# Substitutions in a minibinder against BrxF

The target was BrxF, a P-loop-containing protein of the BREX-3 system from Moorella.

Target sequence: MLKIAMRTDELRKQIEAARSRYYRLLLIVGPFHSGKTQILLQLAQDAGCPYINLSLVLSQKLLEYPHRIRTLRLPRIVEAIIDDTVGDTVLLDNIEILFDPALQQDPLRLLQHISRTRTIVAAWSGKFEGRTL

Starting minibinder: QKFKDFTDDEKLAKKLFKKLKKFQKKTGLTSDDVKALKEMIKDAIESRAPNKQELLAALAFQFLRYEDAFQSSFSNASKKQFRKLFKELIKILQ

Predicted complex (target, then binder):
């Protein structure tokens, strides 16, 4: 749709600008059903970027690990999921799993770390500024 | 459910509940465990169903959390069957 196309054009410009930053991280912030998934899926199609439904993919991967090591292994598992894709930019949707207290991760720190080597565009459903999730 | 076609939601829930019942027979889950999983499935459908990717994400995450909470109650065979149930439920949604 035209509105989505205009939003993806804006995002592509921001993705290009982010390539020169230390953390190549872009966050699309909004509540559930705010159109973030549609924007990411359209961008994936238009720019050829891989799209990852992170809560879906990561949950499936974590079931392969004993519970006691999931916290320790989580950053490497996320990196492996992303490294399994091709391209300079990766689109992450549904990142709620990273906020699970049982996994003991700082979601922003994890995404920043991963974004050192790949441009990361992540849909973020929580509040960013207050960090109350 | 007014924000979505109520027939589609009910049919989806019934398909998922049918798989859960087969899982209960194989693993011996208590009635309380089955009730909790049904409520979890209902809540995900009601809050996310218009967006298929969000529904997939919510169910996958909630099933991981459920398996984590009951890890000491599951034998190794039951854990394998739970992972199979998880894959079957995700397949129904795709």
């Amino acid at each position: 749709m035209l509105k989505i196309a205009m939003r993806t054009d804006e995002l592509r410009k921001q993705i290009e600008a982010a390539r020169s930053r230390y953390y190549r991280l872009l966050l699309i912030v909004g509540p559930f059903h705010s159109g973030k998934t549609q924007i990411l899926l359209q961008l994936a199609q238009d720019a050829g970027c891989p799209y990852i439904n992170l809560s879906l993919v990561l949950s499936q991967k974590l079931l392969e690990y004993p519970h006691r090591i999931r916290t320790l292994r989580l950053p490497r598992i996320v990196e492996a999921i992303i490294d399994d894709t091709v391209g300079d930019t990766v689109l992450l949707d549904n990142i709620e799993i990273l906020f699970d207290p049982a996994l003991q991760q700082d979601p922003l720190r994890l995404l920043q770390h991963i974004s050192r080597t790949r441009t990361i565009v992540a849909a973020w459903s929580g509040k960013f500024e207050g960090r109350t999730l | 459910q007014k924000f979505k076609d109520f027939t589609d939601d009910e049919k989806l829930a019934k398909k998922l509940f049918k798989k859960l019942k087969k899982f209960q027979k194989k693993t011996g889950l208590t009635s309380d465990d089955v009730k909790a999983l049904k409520e979890m499935i209902k809540d995900a459908i009601e809050s996310r169903a218009p967006n298929k990717q969000e529904l997939l994400a919510a169910l996958a995450f909630q099933f991981l959390r459920y398996e984590d909470a009951f890890q000491s109650s599951f034998s190794n065979a039951s854990k394998k069957q739970f992972r199979k149930l998880f894959k079957e439920l995700i397949k129904i949604l795709q």

All structures and outcomes here came from computational prediction, and none was measured in a lab.

## Design 1: Gln71His

Gln71His was predicted to be neutral. Gln71, on the binder's third helix, had both packed against the target's His67 and hydrogen-bonded to it. Histidine kept only the packing, which suggested that the bond was dispensable. The starting design remained the running best.

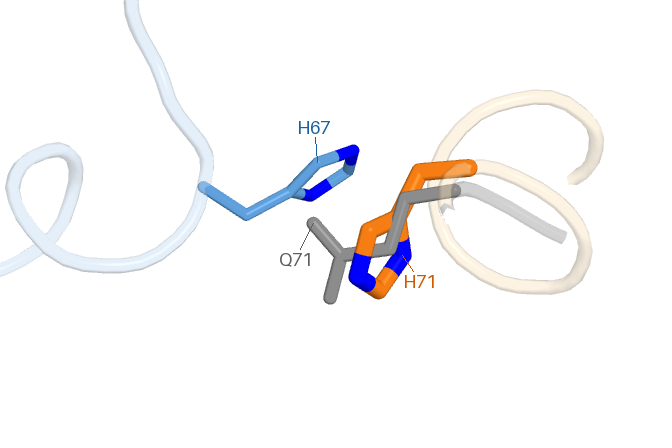
Gln71His beside the target's His67, with the old side chain in gray, the new one in orange and the target in blue. Only one of the repeated predictions is pictured each time, with dashes for its possible hydrogen bonds; some don't hold up in repeat predictions, and the text doesn't count them.

## Design 2: Arg48Asn, Ala57Thr and Arg65Asn

Together these substitutions were predicted to be severely damaging, and the binder could no longer be placed reliably. Its loop residue Arg48 had rested on the target's Phe32, while on the third helix Ala57 had met Asn94 and Arg65 had formed a salt bridge with Asp100. Asparagine cannot supply that charge, and branched threonine may have crowded the alanine's site, but their effects could not be separated.

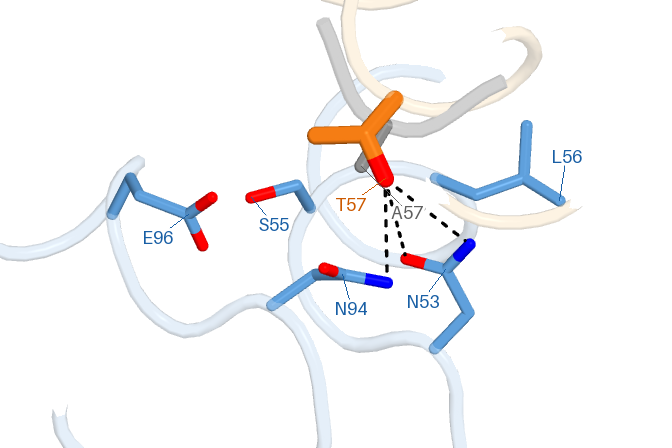
Ala57Thr with the target's Asn53, Ser55, Leu56, Asn94 and Glu96.

## Design 3: Leu64Thr

Leu64Thr was a predicted loss. The leucine had reached from the third helix to the target's Ser59, Leu62 and Leu63, whereas the shorter, more polar threonine reached only Ser59. New contacts elsewhere, including a salt bridge from the binder's Asp68 to the target's Arg70, apparently could not replace that hydrophobic packing. The binder's Glu54 also lost contacts with the target's Phe32 and His33.

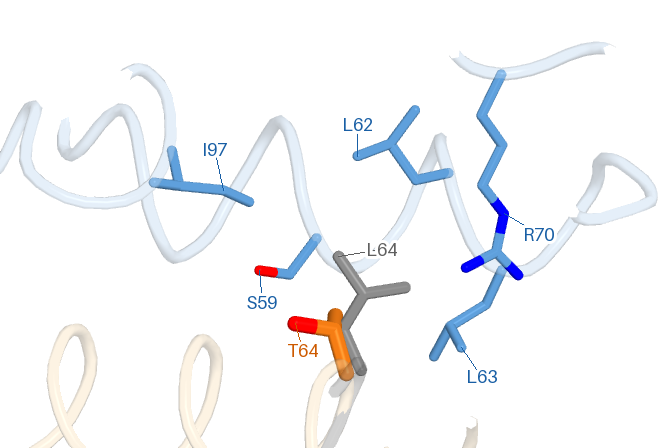
Leu64Thr among the target's Ser59, Leu62, Leu63, Arg70 and Ile97.

## Design 4: Pro50Ser, Phe61Ile and Phe63Met

This combination was computed to be favorable and became the running best. In the binder's loop, Ser50 packed against the target's His33, where proline had made no lasting contact. On the third helix, Phe61 had lain against the target's Ile97 and Asp100; the smaller Ile61 kept Ile97 and met Ser55 and Glu96 instead of Asp100. Binder position 63 had no steady partner before or after.

The binder's Arg48 and Glu54 let go of the target's Phe32. A better fit at position 50 or 61 may have outweighed that, though no substitution was tested alone.

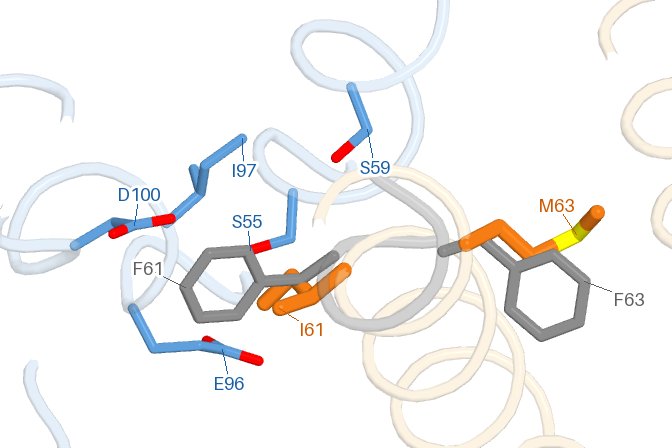
Phe61Ile and Phe63Met, with the target's Ser55, Ser59, Glu96, Ile97 and Asp100.

## Design 5: Ala60Arg

The prediction for Ala60Arg was strongly deleterious. Ala60, on the third helix, had sat against the target's Leu56, and with arginine there the complex had no dependable arrangement. A long, charged side chain probably could not fit where a methyl group had met a hydrophobic surface.

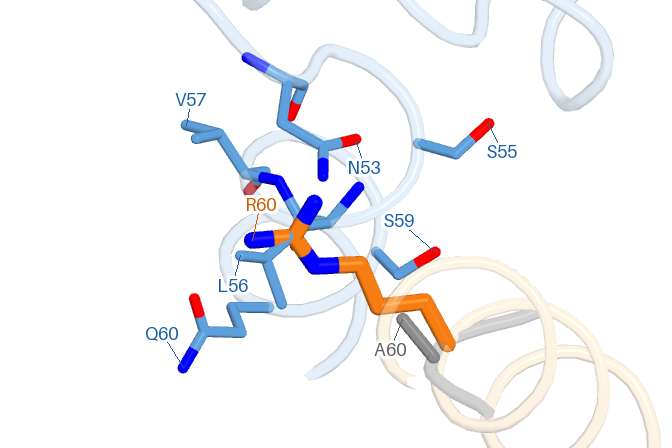
Ala60Arg laid onto the earlier design's pose, near the target's Ser55, Leu56, Val57, Ser59 and Gln60.

## Design 6: Gln53Phe

Gln53Phe was predicted to be harmful. Early in the third helix, Gln53 had packed on the target's Thr37 and Tyr51, with hydrogen bonds from its side chain to Asn53 and from its backbone to Asn53 and Asn94. Phenylalanine kept the packing and added Leu41, but only the backbone bond to Asn53 survived. Extra hydrophobic contact seemed a poor trade in this partly polar site.

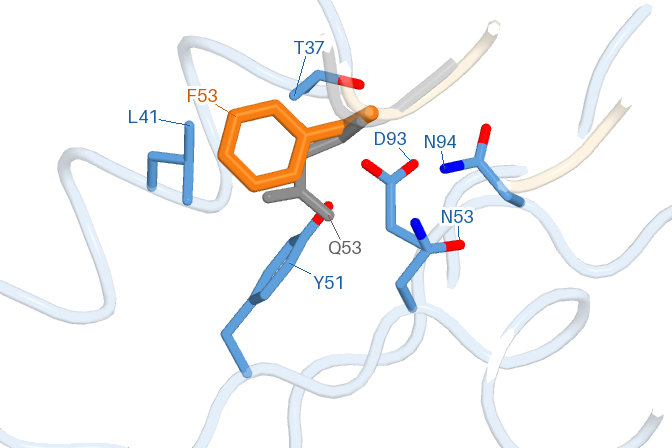
Gln53Phe with the target's Thr37, Leu41, Tyr51, Asn53 and Asn94.

## Design 7: Gln53Leu

Gln53Leu brought a large predicted loss. Like phenylalanine, leucine touched the target's Leu41 and Tyr51 and gave up the side-chain bond to Asn53 and the backbone bond to Asn94. It also lost Thr37, and farther along the helix the binder's Gln71 stopped packing on the target's His67. Those further losses might explain why it fared worse than the aromatic ring.

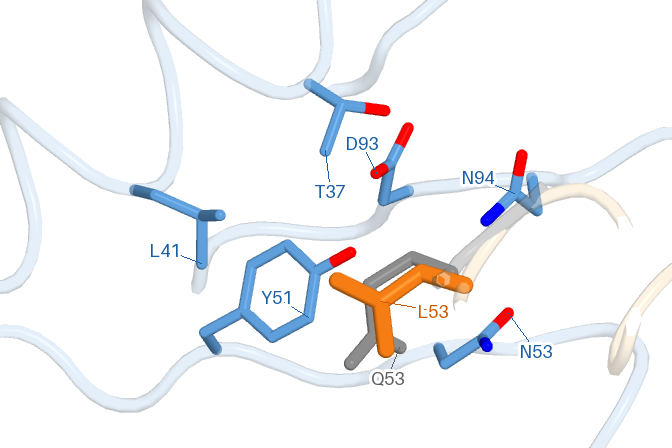
Gln53Leu with the target's Thr37, Leu41, Tyr51, Asn53 and Asn94.

## Design 8: Ala49Ile, Glu54Val and Leu64Met

This set was computed to be highly unfavorable, leaving no trustworthy model of the complex. The binder's Ala49 had only grazed the target's His33, and Glu54 had lain lightly against His33, Thr37 and Asn94. Leu64 had been seated on the target's Ser59, Leu62 and Leu63. Branched hydrophobic residues may have disturbed the loop and the start of the helix, or flexible methionine may have fitted less well than leucine; the cause stayed unresolved.

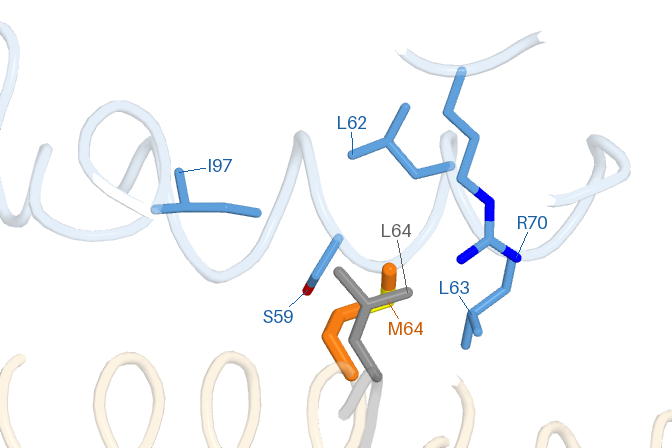
Leu64Met among the target's Ser59, Leu62, Leu63, Arg70 and Ile97.

## Design 9: Gln53Glu

Gln53Glu was predicted to be advantageous and was carried into the running best. Glutamate has nearly the shape of glutamine, and it preserved the packing on the target's Thr37 and Tyr51 and the hydrogen bonds to Asn53 and Asn94. That fitted a preference for a polar side chain of this size, although unchanged contacts could not explain the gain itself.

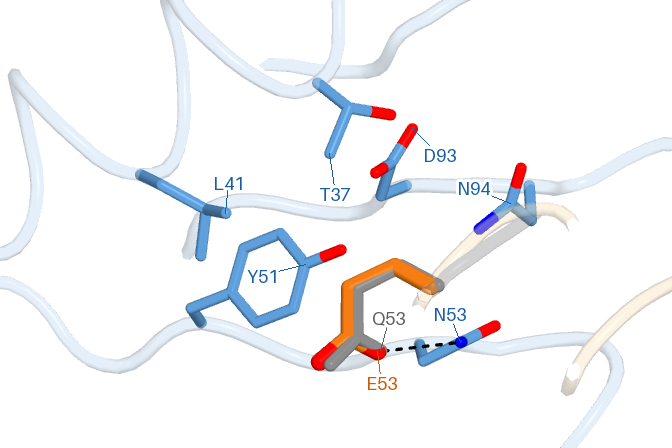
Gln53Glu with the target's Thr37, Tyr51, Asn53, Asp93 and Asn94.

## Design 10: Ser50Thr

Ser50Thr was predicted to be very damaging. In the running best, Ser50 both packed on and hydrogen-bonded to the target's His33, but threonine held no steady contact. The binder's Arg48 lost its backbone bond to His33, Asn51 left the target's Thr37, and distant Phe82 left Leu63, although Glu54 gained a bond to His33. The added methyl group may have displaced the loop as a whole.

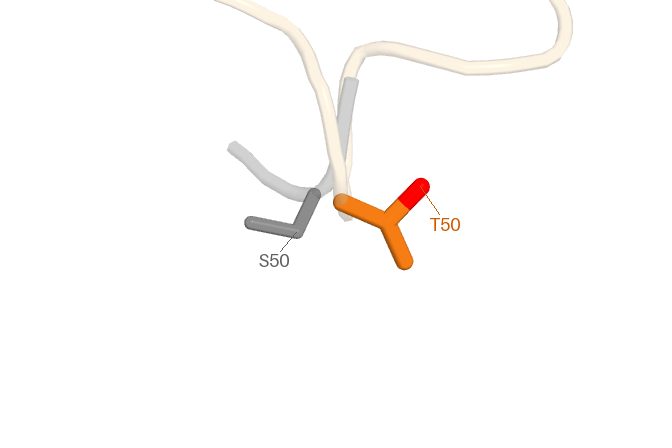
Ser50Thr with the old binder laid onto the new pose, where no target residue is close enough to be drawn.

## Design 11: Ala57Lys, Ala60Lys and Gln71Glu

A large loss was predicted for this trio, and no convincing bound position emerged. The binder's Ala57 and Ala60 had lain against the target's Asn94 and Leu56 respectively, and Gln71 had bonded to His67. Crowding by the lysines was a plausible cause, especially after Ala60Arg, but this design did not isolate it.

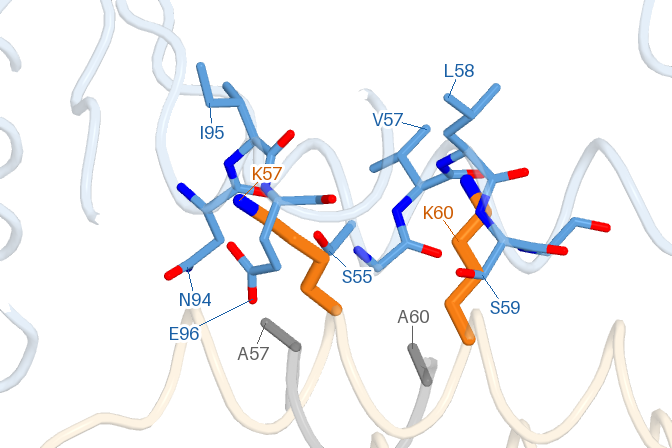
Ala57Lys and Ala60Lys laid onto the earlier design's pose, near the target's Ser55, Leu56, Ser59, Asn94 and Glu96.

## Design 12: Glu54Arg, Gln71Leu and Ile90Leu

These substitutions were predicted to be strongly deleterious. Arg54 packed on the target's Phe32, replacing glutamate's faint contacts with His33, Thr37 and Asn94. Leu71 lost the target's His67, while Leu90, on the fourth helix, kept Leu56 and added Gln60. The binder's Arg65 gained a salt bridge to Asp100, but its loop came away: Arg48 and Ser50 lost contacts with His33, and Asn51 with Thr37. That release may have outweighed the additions.

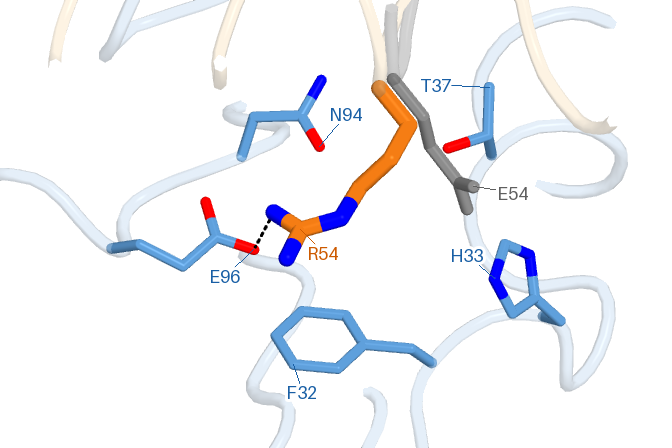
Glu54Arg with the target's Phe32, His33, Thr37, Asn94 and Glu96.

## Design 13: Glu54Lys

On its own, Glu54Lys was computed to be highly unfavorable. Lysine settled on the target's Phe32 as arginine had, and the same loop contacts with His33 and Thr37 disappeared. Although Glu54 had made little direct contact, a long, positive replacement seemed enough to dislodge the neighboring loop, which could also account for much of the previous result.

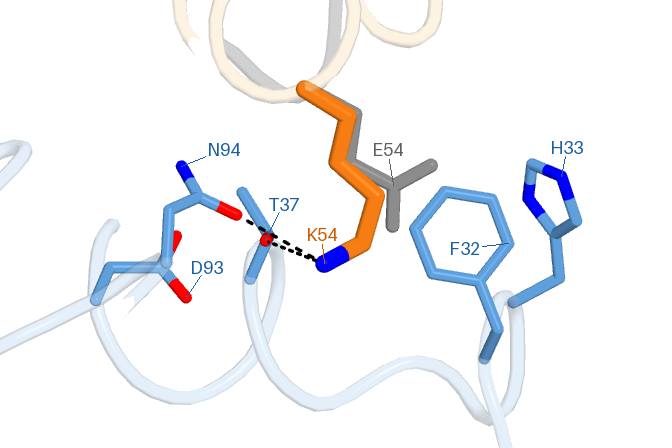
Glu54Lys with the target's Phe32, His33, Thr37, Asp93 and Asn94.

## Design 14: Leu56Gln

Leu56Gln gave a predicted gain and joined the running best. This third-helix residue packed against the target's own Leu56 both before and after. The binder's Phe86 now reached that leucine too, while Glu53 lost its side-chain bond to the target's Asn53. Glutamine may have let the fourth helix settle more snugly, but the contacts offered only a partial explanation.

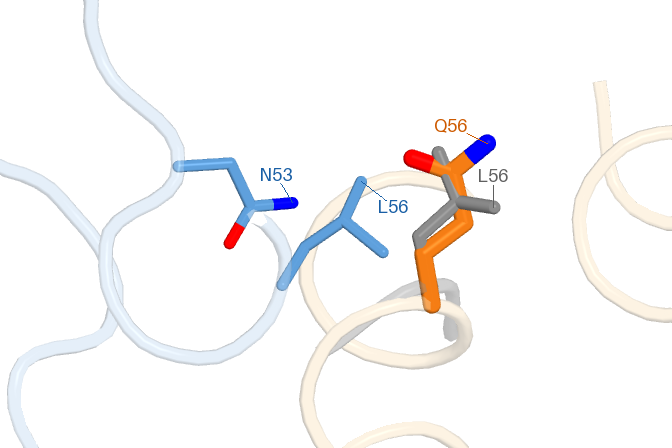
The binder's Leu56Gln beside the target's Asn53 and Leu56.

## Design 15: Lys35Asp, Asp68Pro and Gln71Glu

The three together were predicted to be harmful. Position 35, on the binder's second helix, made no steady target contact either way, and Glu71 packed on the target's His67 as glutamine had. Asp68 had packed on and hydrogen-bonded to His67, whereas proline only brushed it, and the binder's Glu67 lost its bond to that histidine too. Proline lacks a backbone NH and tends to distort helices, making it the likeliest cause.

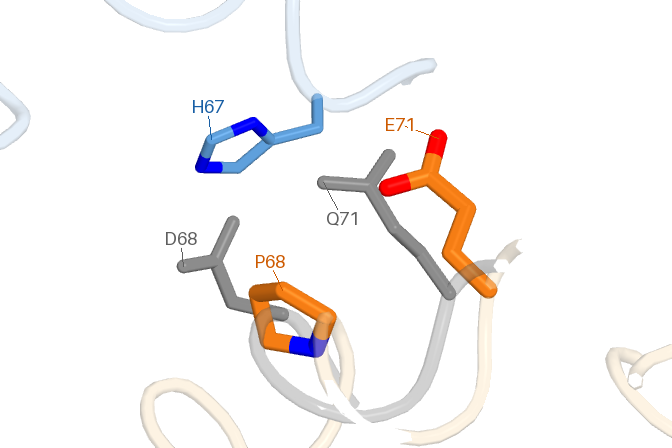
Asp68Pro and Gln71Glu beside the target's His67.

## Design 16: Gln71Glu

By itself, Gln71Glu was predicted to be tolerated, leaving the running best unchanged. Packing on the target's His67 persisted. Elsewhere, the binder's Glu54 gained a hydrogen bond to His33 and Glu53 lost its backbone bond to Asn94. The result suggested that the losses in designs 11 and 15 had come mainly from their other substitutions.

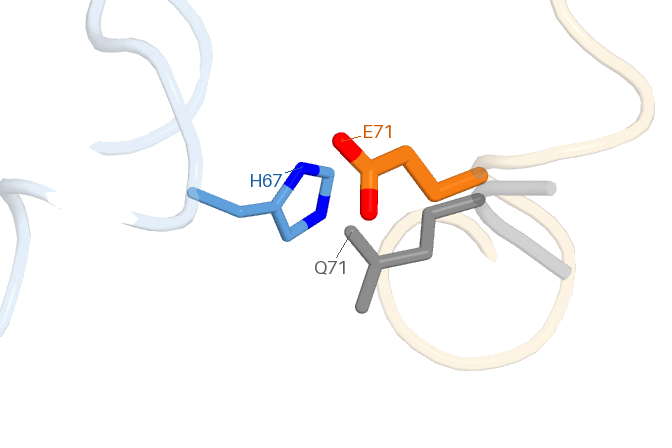
Gln71Glu beside the target's His67.

## Design 17: Glu67Ser

Glu67Ser was computed to be unfavorable. From the third helix, Glu67 had packed on the target's Leu63 and His67, hydrogen-bonded to His67 and formed a salt bridge with Arg70. Serine only skimmed Leu63 and Arg70, and a new contact between the binder's Lys87 and the target's Gln60 did not compensate. The site appeared to need glutamate's reach, its charge or both.

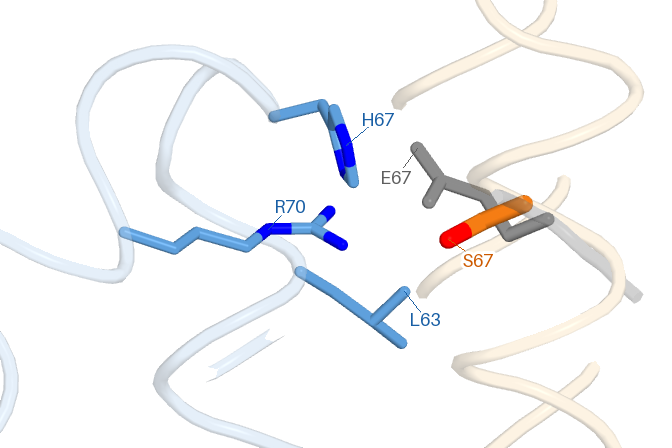
The binder's Glu67Ser with the target's Leu63, His67 and Arg70.

## Design 18: Asp68Tyr, Phe82Leu and Lys87Met

This combination was a predicted loss. Tyr68 kept aspartate's packing on the target's His67 but not its hydrogen bond. On the fourth helix, Leu82 lost phenylalanine's contact with the target's Leu63, and Met87 stayed as marginal against Gln60 as lysine had been. The binder's Phe86 also came off Leu56, Ser59 and Gln60. Either the missing bond or the loosened helix could have been responsible.

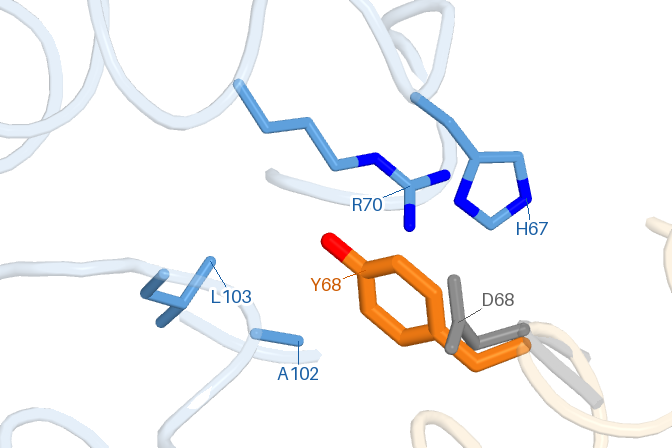
Asp68Tyr with the target's His67, Arg70, Ala102 and Leu103.

## The overall best design

Design 14 was the best, carrying Pro50Ser, Gln53Glu, Leu56Gln, Phe61Ile and Phe63Met. It was predicted to be far more favorable than the starting binder, with a confidently modelled interface.

Final sequence: QKFKDFTDDEKLAKKLFKKLKKFQKKTGLTSDDVKALKEMIKDAIESRASNKEELQAALAIQMLRYEDAFQSSFSNASKKQFRKLFKELIKILQ

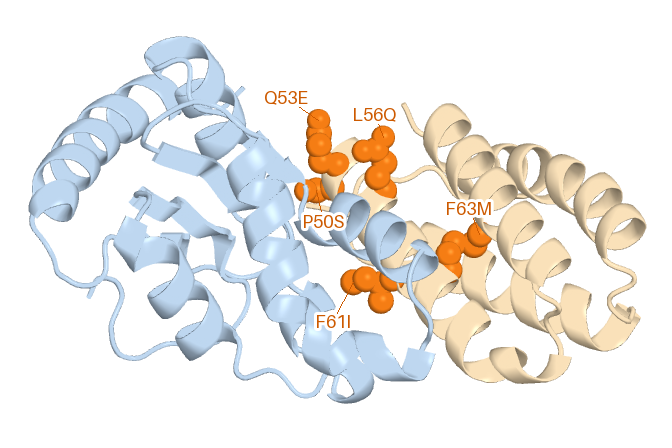
The whole final complex, with the target in pale blue, the binder in pale orange and the side chains that differ from the start as orange spheres.

## What BrxF wants from a binder

The predictions favored close packing along the target's Leu56, Ser59, Leu62 and Leu63. The binder supplied a small Ala60 and a hydrophobic Leu64, backed by Phe82, Phe86 and Ile90 on its fourth helix, and position 56 did better as glutamine than as leucine. Nearby, Ala57 met the target's Asn94, Ile61 met Ile97 and Arg65 paired with Asp100, though their individual contributions were not isolated.

At one end of this surface, the target's Thr37, Tyr51 and Asn53 favored a polar side chain at binder position 53, with glutamate the best tried. Serine at 50 and glutamate at 54 appeared to keep the binder's loop against His33 and Thr37. At the other end, the target's His67 and Arg70 favored glutamate at binder position 67, with Asp68 also bonding to the histidine, while position 71 accepted glutamine, histidine or glutamate.

The predictions argued against long, charged residues at binder position 60, hydrophobic ones at 53, positive ones at 54, threonine at 50 or 64, serine at 67 and probably proline at 68. New contacts generally did not pay when they came at the expense of the loop's hold or the central packing.